The target is a nucleotidyltransferase domain-containing protein from Candidatus Nanohalobium constans, and the binder is a nanobody.

Target sequence: MSELPHRKAFEQFAEQAQKELGDSLDKLFLYGSVACDQQTEQSDVDILAVVEVTDQKEKLRDIAFEIGIQYGISFSPIVKTEKEYEEMKNTVYGREVRSTGELYV

Starting nanobody, numbered sequentially along the chain rather than by an antibody scheme: EVQLVESGGGLVQPGGSLRLSCAASGRDVSIYLAGWFRQAPGQEREFVALIRFSSGYTDYSDSAKGRFTISRDNAKNTVYLQMNSLKPEDTGVYFCAAYLDSDLGRLYWGQGTQVTVSS

Predicted structure:
Amino acid sequence: MSELPHRKAFEQFAEQAQKELGDSLDKLFLYGSVACDQQTEQSDVDILAVVEVTDQKEKLRDIAFEIGIQYGISFSPIVKTEKEYEEMKNTVYGREVRSTGELYV
Amino acid sequence: EVQLVESGGGLVQPGGSLRLSCAASGRDVSIYLAGWFRQAPGQEREFVALIRFSSGYTDYSDSAKGRFTISRDNAKNTVYLQMNSLKPEDTGVYFCAAYLDSDLGRLYWGQGTQVTVSS
């Protein structure tokens, strides 16, 4: 058995997202079971992305969905603007992502 | 309760053709993005093709290009895979998968349909 594809899929997503959004992609976190190396075949790839403007949210979701189809796994992309991130980063969810997740941008 | 139902698999000789169908059933169902995957015994599942239902945009694996065509029928919530010039290495279970407009966070899978290419 090859290792599960979740991290490889995330790496392809991160590369594509950086290529298409460039500086508009402010932060990209991988969190959840994949970040902790506890994923199963049924696990989602959990992502928190922070973008400059609302228009970028749909682009990131589309990239995640298309790569998810390609690898046969689900992405769970949560995409926030910089303002939304500042409001939520110290909530229970935001602290979990920042403390246990892996920052890639 | 959404289900994806594949059909059209079977036994075919090398060089032959098959057309797979996958219909999404359920109340108020609309496919956003669909794809076909295949898996041979003892191997990992591999991507074959995808299609976005709104635009008709398609993408194919290298092994599928030139031989397979993915298409859709929006009114029937059905995705198709036309497979031509089939080879023994195309043998496997073919799965459809889809994201639905009503539930974009979840990838739905069919149960698979067997394709066997042998003389």
């Amino acid at each position: 058995m090859s290792e599960l594809p979740h991290r490889k899929a995330f790496e392809q997503f991160a590369e594509q997202a950086q290529k298409e959004l460039g500086d508009s992609l402010d932060k990209l976190f991988l969190y959840g079971s994949v970040a902790c190396d506890q994923q199963t075949e049924q696990s989602d790839v959990d992502i928190l992305a922070v973008v400059e403007v609302t228009d970028q949210k749909e682009k990131l979701r589309d990239i995640a969905f298309e790569i998810g189809i390609q690898y046969g796994i689900s992405f769970s992309p949560i995409v926030k603007t910089e303002k939304e991130y500042e409001e939520m980063k110290n909530t229970v969810y935001g602290r979990e992502v920042r403390s246990t997740g892996e920052l890639y941008v | 309760e959404v289900q994806l139902v594949e059909s059209g698999g079977g036994l075919v000789q090398p060089g032959g053709s098959l057309r797979l169908s996958c219909a999404a059933s359920g109340r108020d169902v609309s496919i956003y993005l669909a794809g076909w995957f295949r898996q041979a015994p003892g191997q990992e599942r591999e991507f074959v093709a995808l299609i976005r239902f709104s635009s008709g945009y398609t993408d194919y694996s290298d092994s599928a290009k030139g031989r397979f065509t993915i298409s859709r029928d929006n009114a029937k919530n059905t995705v198709y895979l036309q497979m031509n010039s089939l080879k023994p290495e195309d043998t496997g279970v073919y799965f459809c998968a889809a994201y639905l407009d009503s539930d974009l966070g979840r990838l739905y899978w069919g149960q698979g349909t067997q394709v066997t290419v042998s003389s």

Every structure and every binding outcome described here is computed, not measured.

The first mutant carries two mutations, S54→R/Y99→F. Against the baseline, which for now is the starting design, it likely wins on binding, by a plain margin. Position 54 sits in CDR2 and position 99 in CDR3. The starting design gives no pose firm enough to read, so what S54 and Y99 do beforehand is unknown. In the mutant, R54 forms a salt bridge with the target's E58, while F99 packs against the target's F65, G68, I69 and S74. Pairing a positive side chain with a negative one, and an aromatic ring with a largely nonpolar patch, plausibly helps, but the two mutations arrive together and the credit can't be divided. Both are carried forward, and this mutant becomes the baseline.

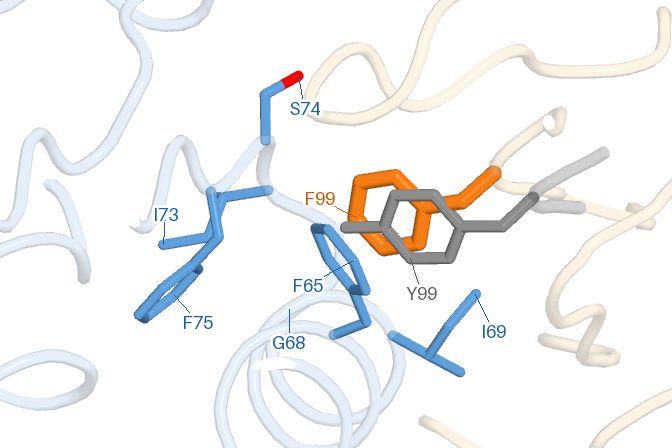
Close-up of Y99→F, with the old side chain in gray, the new one in orange and the target's residues, including F65, G68, I69 and S74, in blue. Only one of the repeated predictions is pictured each time, with dashes for its possible hydrogen bonds; some don't hold up in repeat predictions, and the text doesn't count them.

Next comes L33→R, in CDR1. The model says it greatly weakens the interface with the target. In the baseline, L33 packs on the target's F65, E66 and I69. With arginine there, the prediction no longer settles on a reliable pose, so no new contacts can be read. A likely reason is that a long, charged side chain suits the nonpolar F65 and I69 poorly, even with the negative E66 close by. The baseline stays as it was.

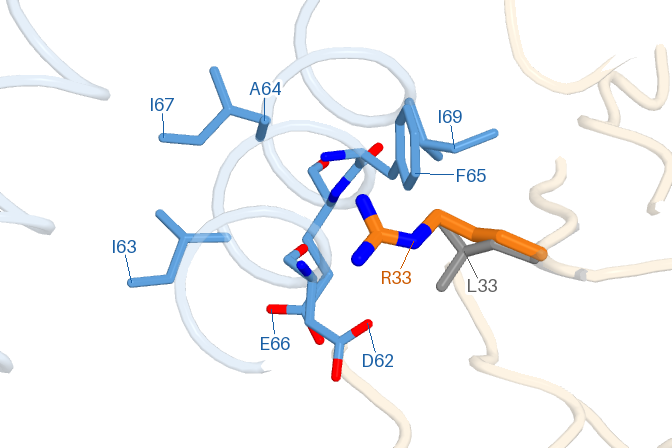
Close-up of L33→R, laid onto the earlier design's pose, near the target's F65, E66 and I69.

The third mutant returns to CDR3 with F99→L. With it applied, binding to the target is presumably reduced, clearly though not drastically. L99 still packs on the target's F65 and I69, but the contacts F99 makes with G68 and S74 are gone. Other parts of the binder lose contacts too: F47 no longer packs on I69, R54 loses its salt bridge with E58, and G105 loses its backbone-to-backbone hydrogen bond with F75. Leucine is smaller than phenylalanine and has no aromatic ring, so it probably fills this site less well. The baseline keeps F99.

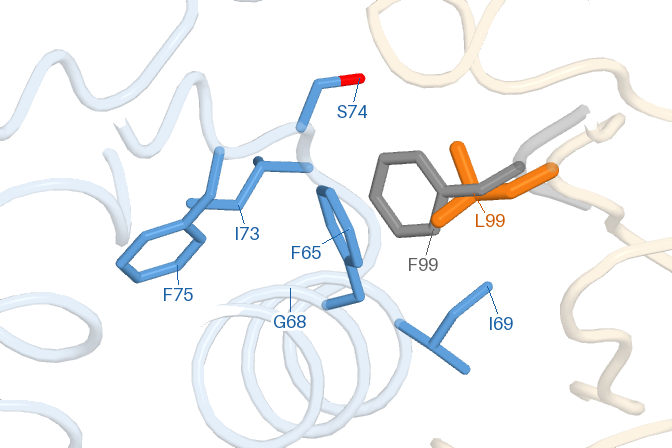
Close-up of F99→L beside the target's F65, G68, I69 and S74.

Now consider G105→R, also in CDR3. Once it is introduced, the binder becomes, by prediction, a far weaker binder. G105 works through its backbone, which hydrogen-bonds to the target's S74 and to the backbone of F75. The arginine mutant has no trustworthy pose, so the fate of those bonds can't be seen directly. Glycine has no side chain, and the likeliest problem is that there is little room here for a large one. The mutation is dropped.

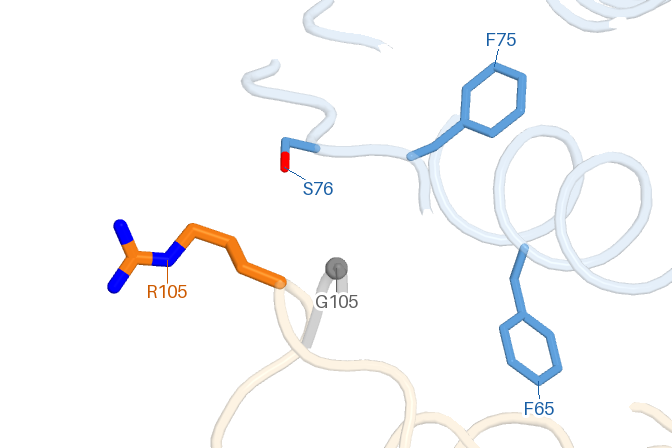
Close-up of G105→R near the target's F65, F75 and S76.

L107→I is a subtle change in CDR3, since the two residues are isomers. In our computational screen, it is predicted to weaken binding severely. L107 packs on the target's I69, G72 and I73, and its backbone hydrogen-bonds to S74. The isoleucine mutant yields no dependable pose. Size and greasiness are essentially unchanged, so the difference presumably lies in shape: isoleucine branches closer to the backbone. The contacts alone don't explain why the effect is so large. L107 stays in the baseline.

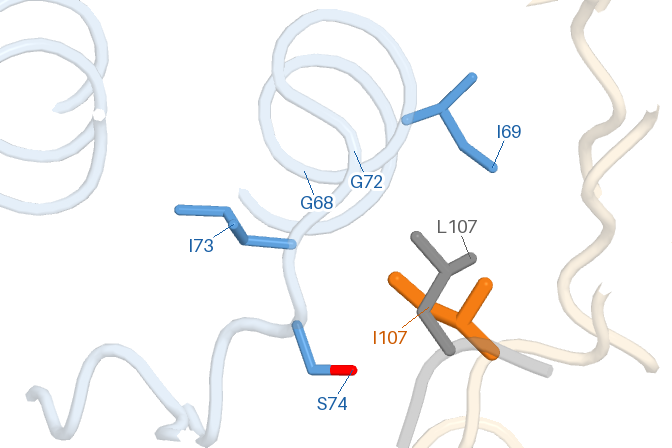
Close-up of L107→I beside the target's I69, G72, I73 and S74.

Position 105 is tried again, this time as G105→P. Against the baseline, this mutant likely loses on binding, and by a lot. The starting point is the same as before: G105's backbone bonds to the target's S74 and F75. With proline, the predicted pose again becomes too uncertain to interpret. Proline is much smaller than arginine, but it still adds bulk where glycine has none, which may be enough to disturb this spot. The baseline is unchanged.

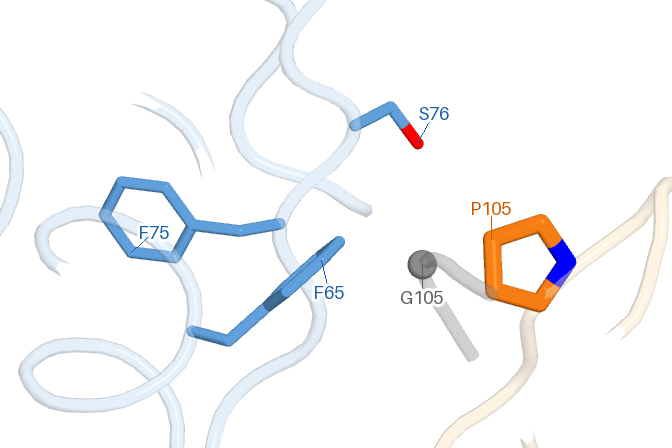
Close-up of G105→P, laid onto the earlier design's pose, near the target's F65, F75 and S76.

The next mutant is Y57→K, in CDR2. The model says it leaves the interface with the target intact, with no clear gain or loss. Y57 only grazes the target's E66, whereas K57 forms a salt bridge with it. That is sensible charge pairing, yet it brings no predicted benefit, perhaps because the bond is offset by the cost of stripping water from both charges. The mutation is not carried forward.

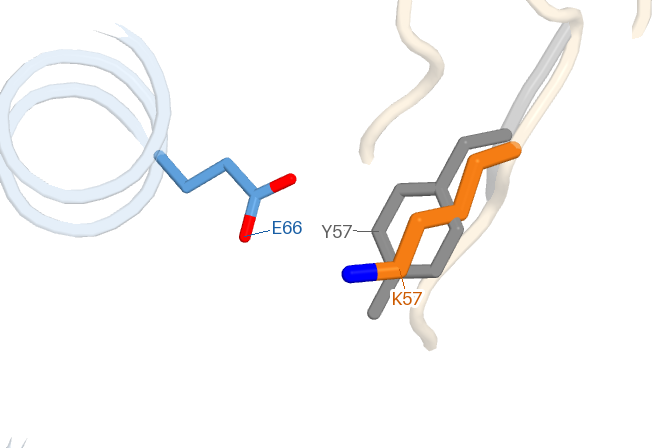
Close-up of Y57→K beside the target's E66.

L50→Q changes another CDR2 residue. With it applied, binding to the target is presumably reduced, and heavily. L50 packs on the target's E66, I69 and Q70. The glutamine mutant has no pose that can be relied on, so its contacts are unknown. Glutamine is about as long as leucine but polar, and it probably gives up favorable nonpolar contact with I69. L50 remains.

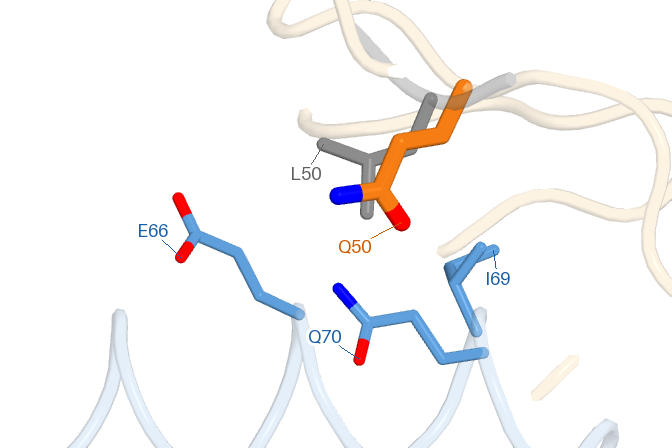
Close-up of L50→Q near the target's E66, I69 and Q70.

Still in CDR2, the next mutation is R52→S. Once it is introduced, the binder becomes, by prediction, a tighter binder, by a plain margin. R52 packs on the target's D62 and forms a salt bridge with it; S52 makes no steady contact with the target at all. Meanwhile R54 picks up a salt bridge with D62, and L33 stops packing on I69. One inference is that R54 can serve D62 once the neighboring arginine is gone, making R52 dispensable. That accounts for the mutation being tolerated better than for the gain itself. R52→S is carried forward, and this mutant is the new baseline.

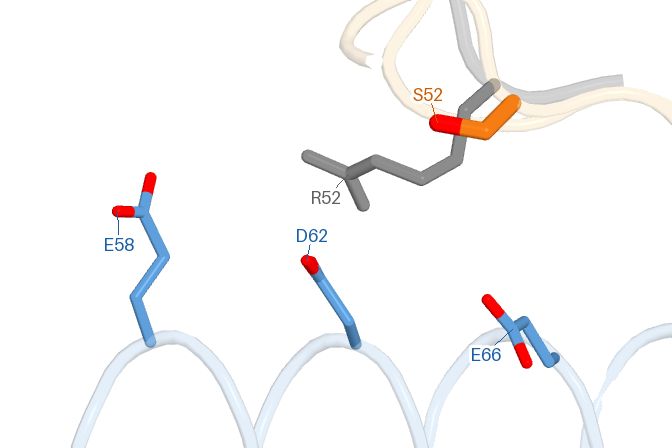
Close-up of R52→S beside the target's E58, D62 and E66.

R106→N tests a CDR3 position. In our computational screen, it is predicted to leave binding essentially unchanged. R106 makes only a marginal contact with the target's S74, and N106 does the same. Losing a positive charge seems to matter little where the side chain has so slight a role. The baseline keeps R106.

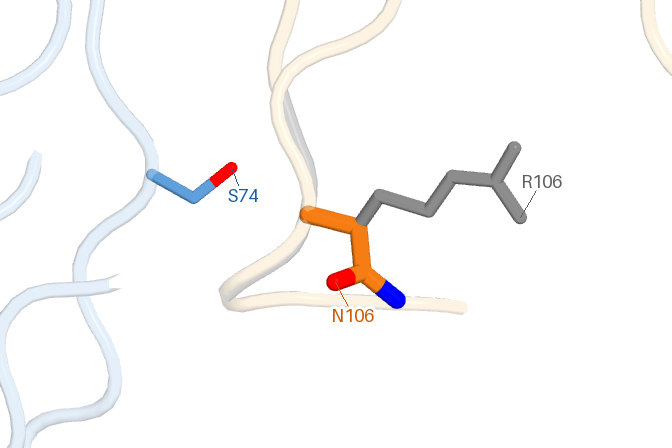
Close-up of R106→N near the target's S74.

The next mutant pairs a CDR1 mutation with one in CDR3, Y32→L/L107→Q. Against the baseline, it likely loses on binding by a wide margin. Y32 hydrogen-bonds to the target's D62 and packs on F65; L107 packs on G72 and I73 while its backbone bonds to S74. No firm pose emerges for the double mutant. Polarity is the probable trouble, since leucine's side chain can't hydrogen-bond to D62 and glutamine is polar where a nonpolar residue was packing. Which mutation does more harm can't be told. Neither is kept.

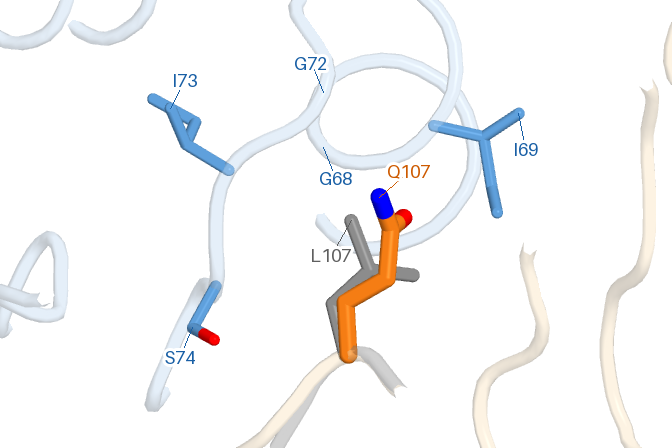
Close-up of L107→Q, from the mutant Y32→L/L107→Q, laid onto the earlier design's pose near the target's G72, I73 and S74.

G35→F/F99→L joins a CDR1 mutation to one already seen alone. The model says the pair greatly weakens the interface with the target. G35 lightly touches the target's I69, and F99 packs on F65, G68, I69 and S74. The pair leaves no pose worth reading. F99→L by itself gave a milder predicted loss, though in an earlier baseline, so G35→F probably adds harm of its own, perhaps by forcing a large ring into a space that held only glycine. The baseline stands.

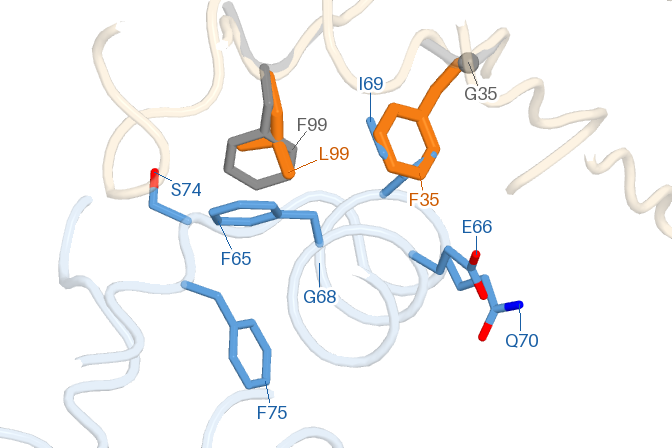
Close-up of G35→F/F99→L, laid onto the earlier design's pose, near the target's F65, G68, I69 and S74.

Another pair follows, Y32→D/F99→M. With it applied, binding to the target is presumably reduced, again by a large amount. The contacts at stake are Y32's hydrogen bond to the target's D62 and its packing on F65, along with F99's packing on F65, G68, I69 and S74. The mutant's pose is too unsure to show what replaces them. An aspartate facing D62 would set two negative charges against each other, which is a reasonable suspect, but the share due to each mutation stays unknown. Neither is carried forward.

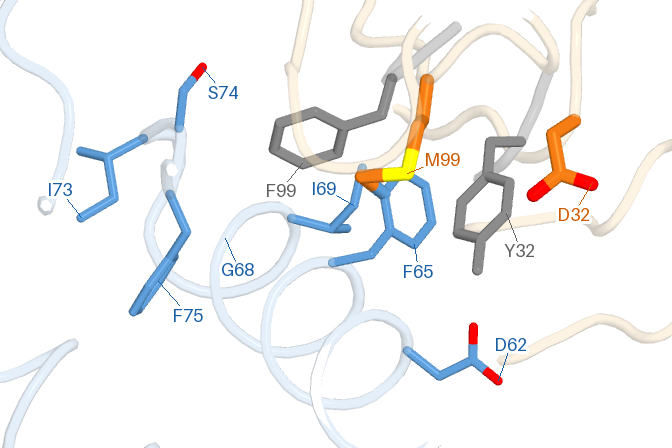
Close-up of Y32→D/F99→M beside the target's D62, F65, G68, I69 and S74.

F99→Y puts back the tyrosine of the starting design. Once it is introduced, the binder becomes, by prediction, a far weaker binder. F99's packing on the target's F65, G68, I69 and S74 can no longer be confirmed, because no solid pose is found. Tyrosine keeps the aromatic ring and adds only a hydroxyl, so that extra polar group is the likely culprit. The result also suggests that Y99→F contributed to the first mutant's predicted gain, although R52→S has since changed the background. F99 stays.

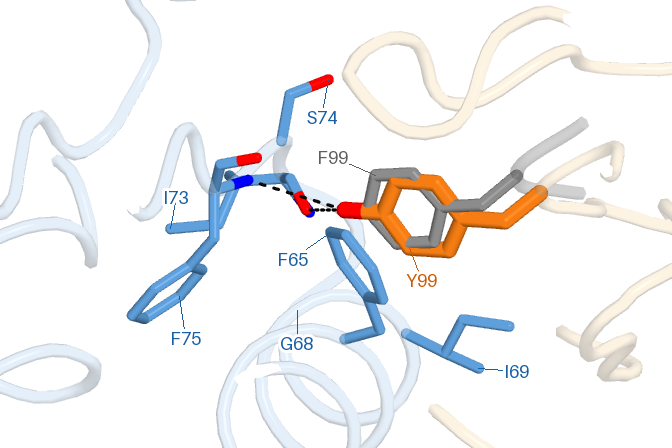
Close-up of F99→Y near the target's F65, G68, I69 and S74.

L107→S tests the CDR3 leucine alone. In our computational screen, it is predicted to weaken binding severely. L107 packs on the target's G72 and I73, with its backbone bonded to S74; the serine mutant has no pose to compare with confidence. Serine is small and polar, so it most likely can't supply the packing that leucine does. The baseline is unchanged.

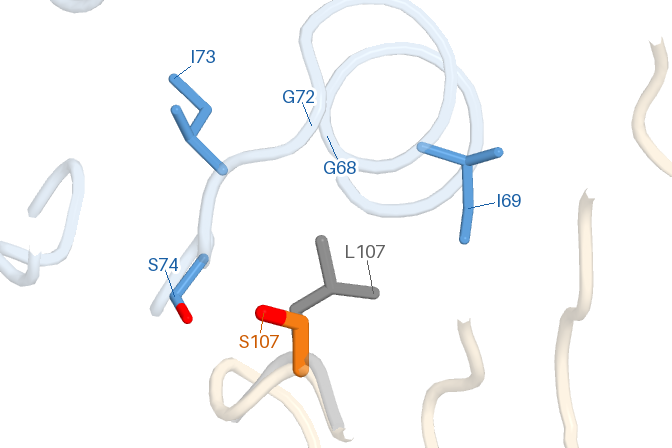
Close-up of L107→S, laid onto the earlier design's pose, near the target's G72, I73 and S74.

D59→N/G105→D combines CDR2 and CDR3. Against the baseline, this mutant likely loses on binding, once more by a wide margin. D59 hydrogen-bonds to the target's Q70, and G105's backbone bonds to S74 and F75. Modelling finds no convincing pose for the pair. Since arginine and proline also fail at 105 in the predictions, the side chain that aspartate adds there is a likely cause, but D59→N is never seen alone and may contribute. Both mutations are set aside.

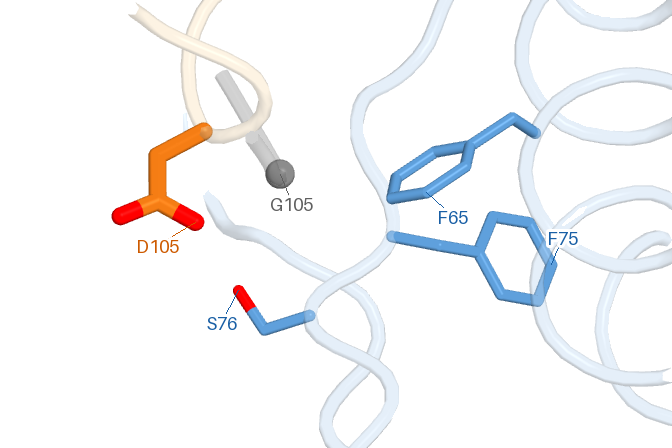
Close-up of G105→D, from the mutant D59→N/G105→D, near the target's F65, F75 and S76.

L33→V revisits CDR1. The model says it strengthens the interface with the target, by a plain margin. L33 packs on the target's F65 and E66; V33 packs on E66 and I69, trading one nonpolar neighbor for another. Valine is slightly smaller than leucine but just as nonpolar, so it may simply fit this spot better, where charged arginine does not. L33→V is carried forward, and this mutant becomes the baseline.

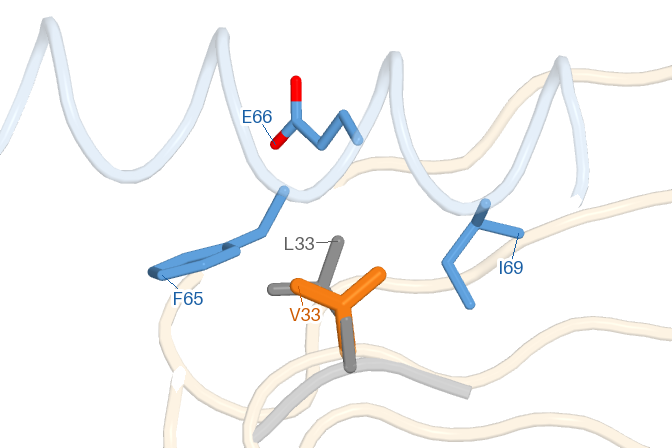
Close-up of L33→V beside the target's F65, E66 and I69.

Y57→R brings a positive charge to CDR2 again. With it applied, binding to the target is presumably maintained, neither better nor worse. Y57 packs on the target's E66; R57 keeps that packing and adds a salt bridge. As with lysine, the added charge pairing yields no predicted gain, possibly because the cost of removing water cancels it. The baseline keeps Y57.

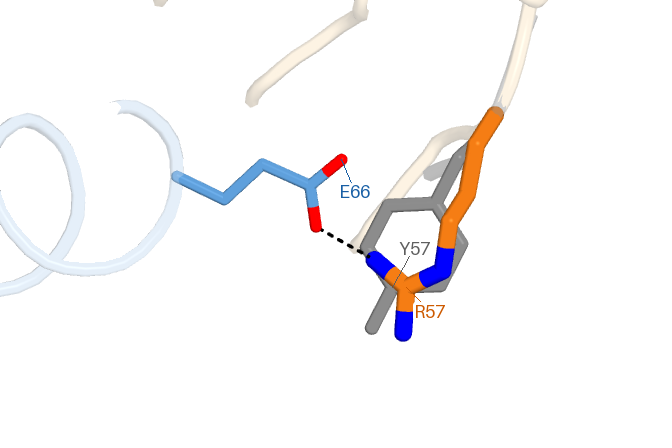
Close-up of Y57→R beside the target's E66.

The same mutation then appears with a CDR3 partner, Y57→R/R106→K. Once the pair is introduced, the binder becomes, by prediction, neither a tighter nor a weaker binder. R57 again packs on the target's E66 and forms a salt bridge with it, while K106, like R106, makes only a faint contact with S74. V33 stops packing on E66, which may offset part of what R57 adds. The baseline is not replaced.

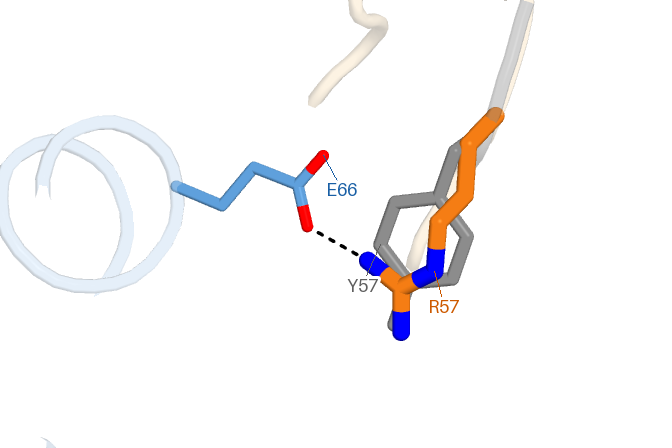
Close-up of Y57→R, from the mutant Y57→R/R106→K, beside the target's E66.

The overall best is therefore the L33→V mutant, which differs from the starting design by L33→V, R52→S, S54→R and Y99→F. It is predicted to bind far better than the start, and its modelled interface is held with moderate confidence.

Final design: EVQLVESGGGLVQPGGSLRLSCAASGRDVSIYVAGWFRQAPGQEREFVALISFRSGYTDYSDSAKGRFTISRDNAKNTVYLQMNSLKPEDTGVYFCAAFLDSDLGRLYWGQGTQVTVSS

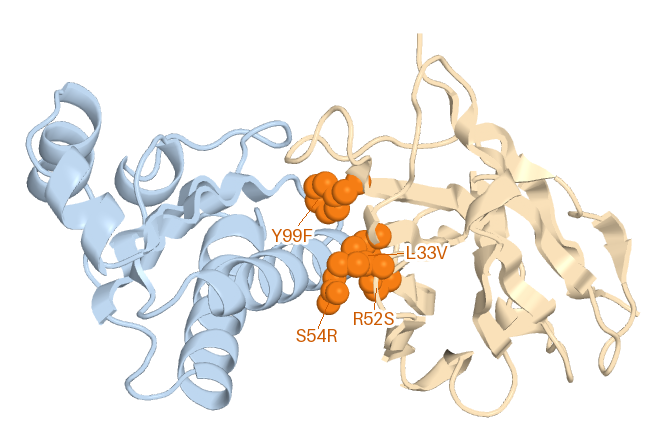
The whole final complex, with the target in pale blue, the nanobody in pale orange and the side chains that differ from the start as orange spheres.

What the predictions favor for this target is a nonpolar core with a few well-placed polar contacts around it. The core faces the target's F65, I69, G72 and I73. Position 99 wants phenylalanine: leucine is predicted to be worse, and tyrosine far worse. Position 107 wants leucine specifically, since even isoleucine fails in the model. Position 50 also favors leucine over glutamine, and position 33 favors a compact nonpolar residue, with valine ahead of leucine and arginine far behind. Position 105 should stay glycine, so that its backbone can bond to S74 and F75; every mutant with a side chain there fares far worse, though aspartate was tried only alongside D59→N.

Around the core, the target's E58 and D62 invite a positive charge. R54 reaches both in the final model, although its own contribution was never separated from that of Y99→F. A second arginine at 52 appears unnecessary, and serine is preferred. Y32 and D59 are worth keeping for their hydrogen bonds to D62 and Q70, with the caution that both were changed only in pairs. Positions 57 and 106 look tolerant, and extra positive charge near E66 earns nothing in the predictions. The things to avoid are polar or charged side chains in the core, added bulk at 105 and probably at 35, and the assumption that a new salt bridge must mean tighter binding.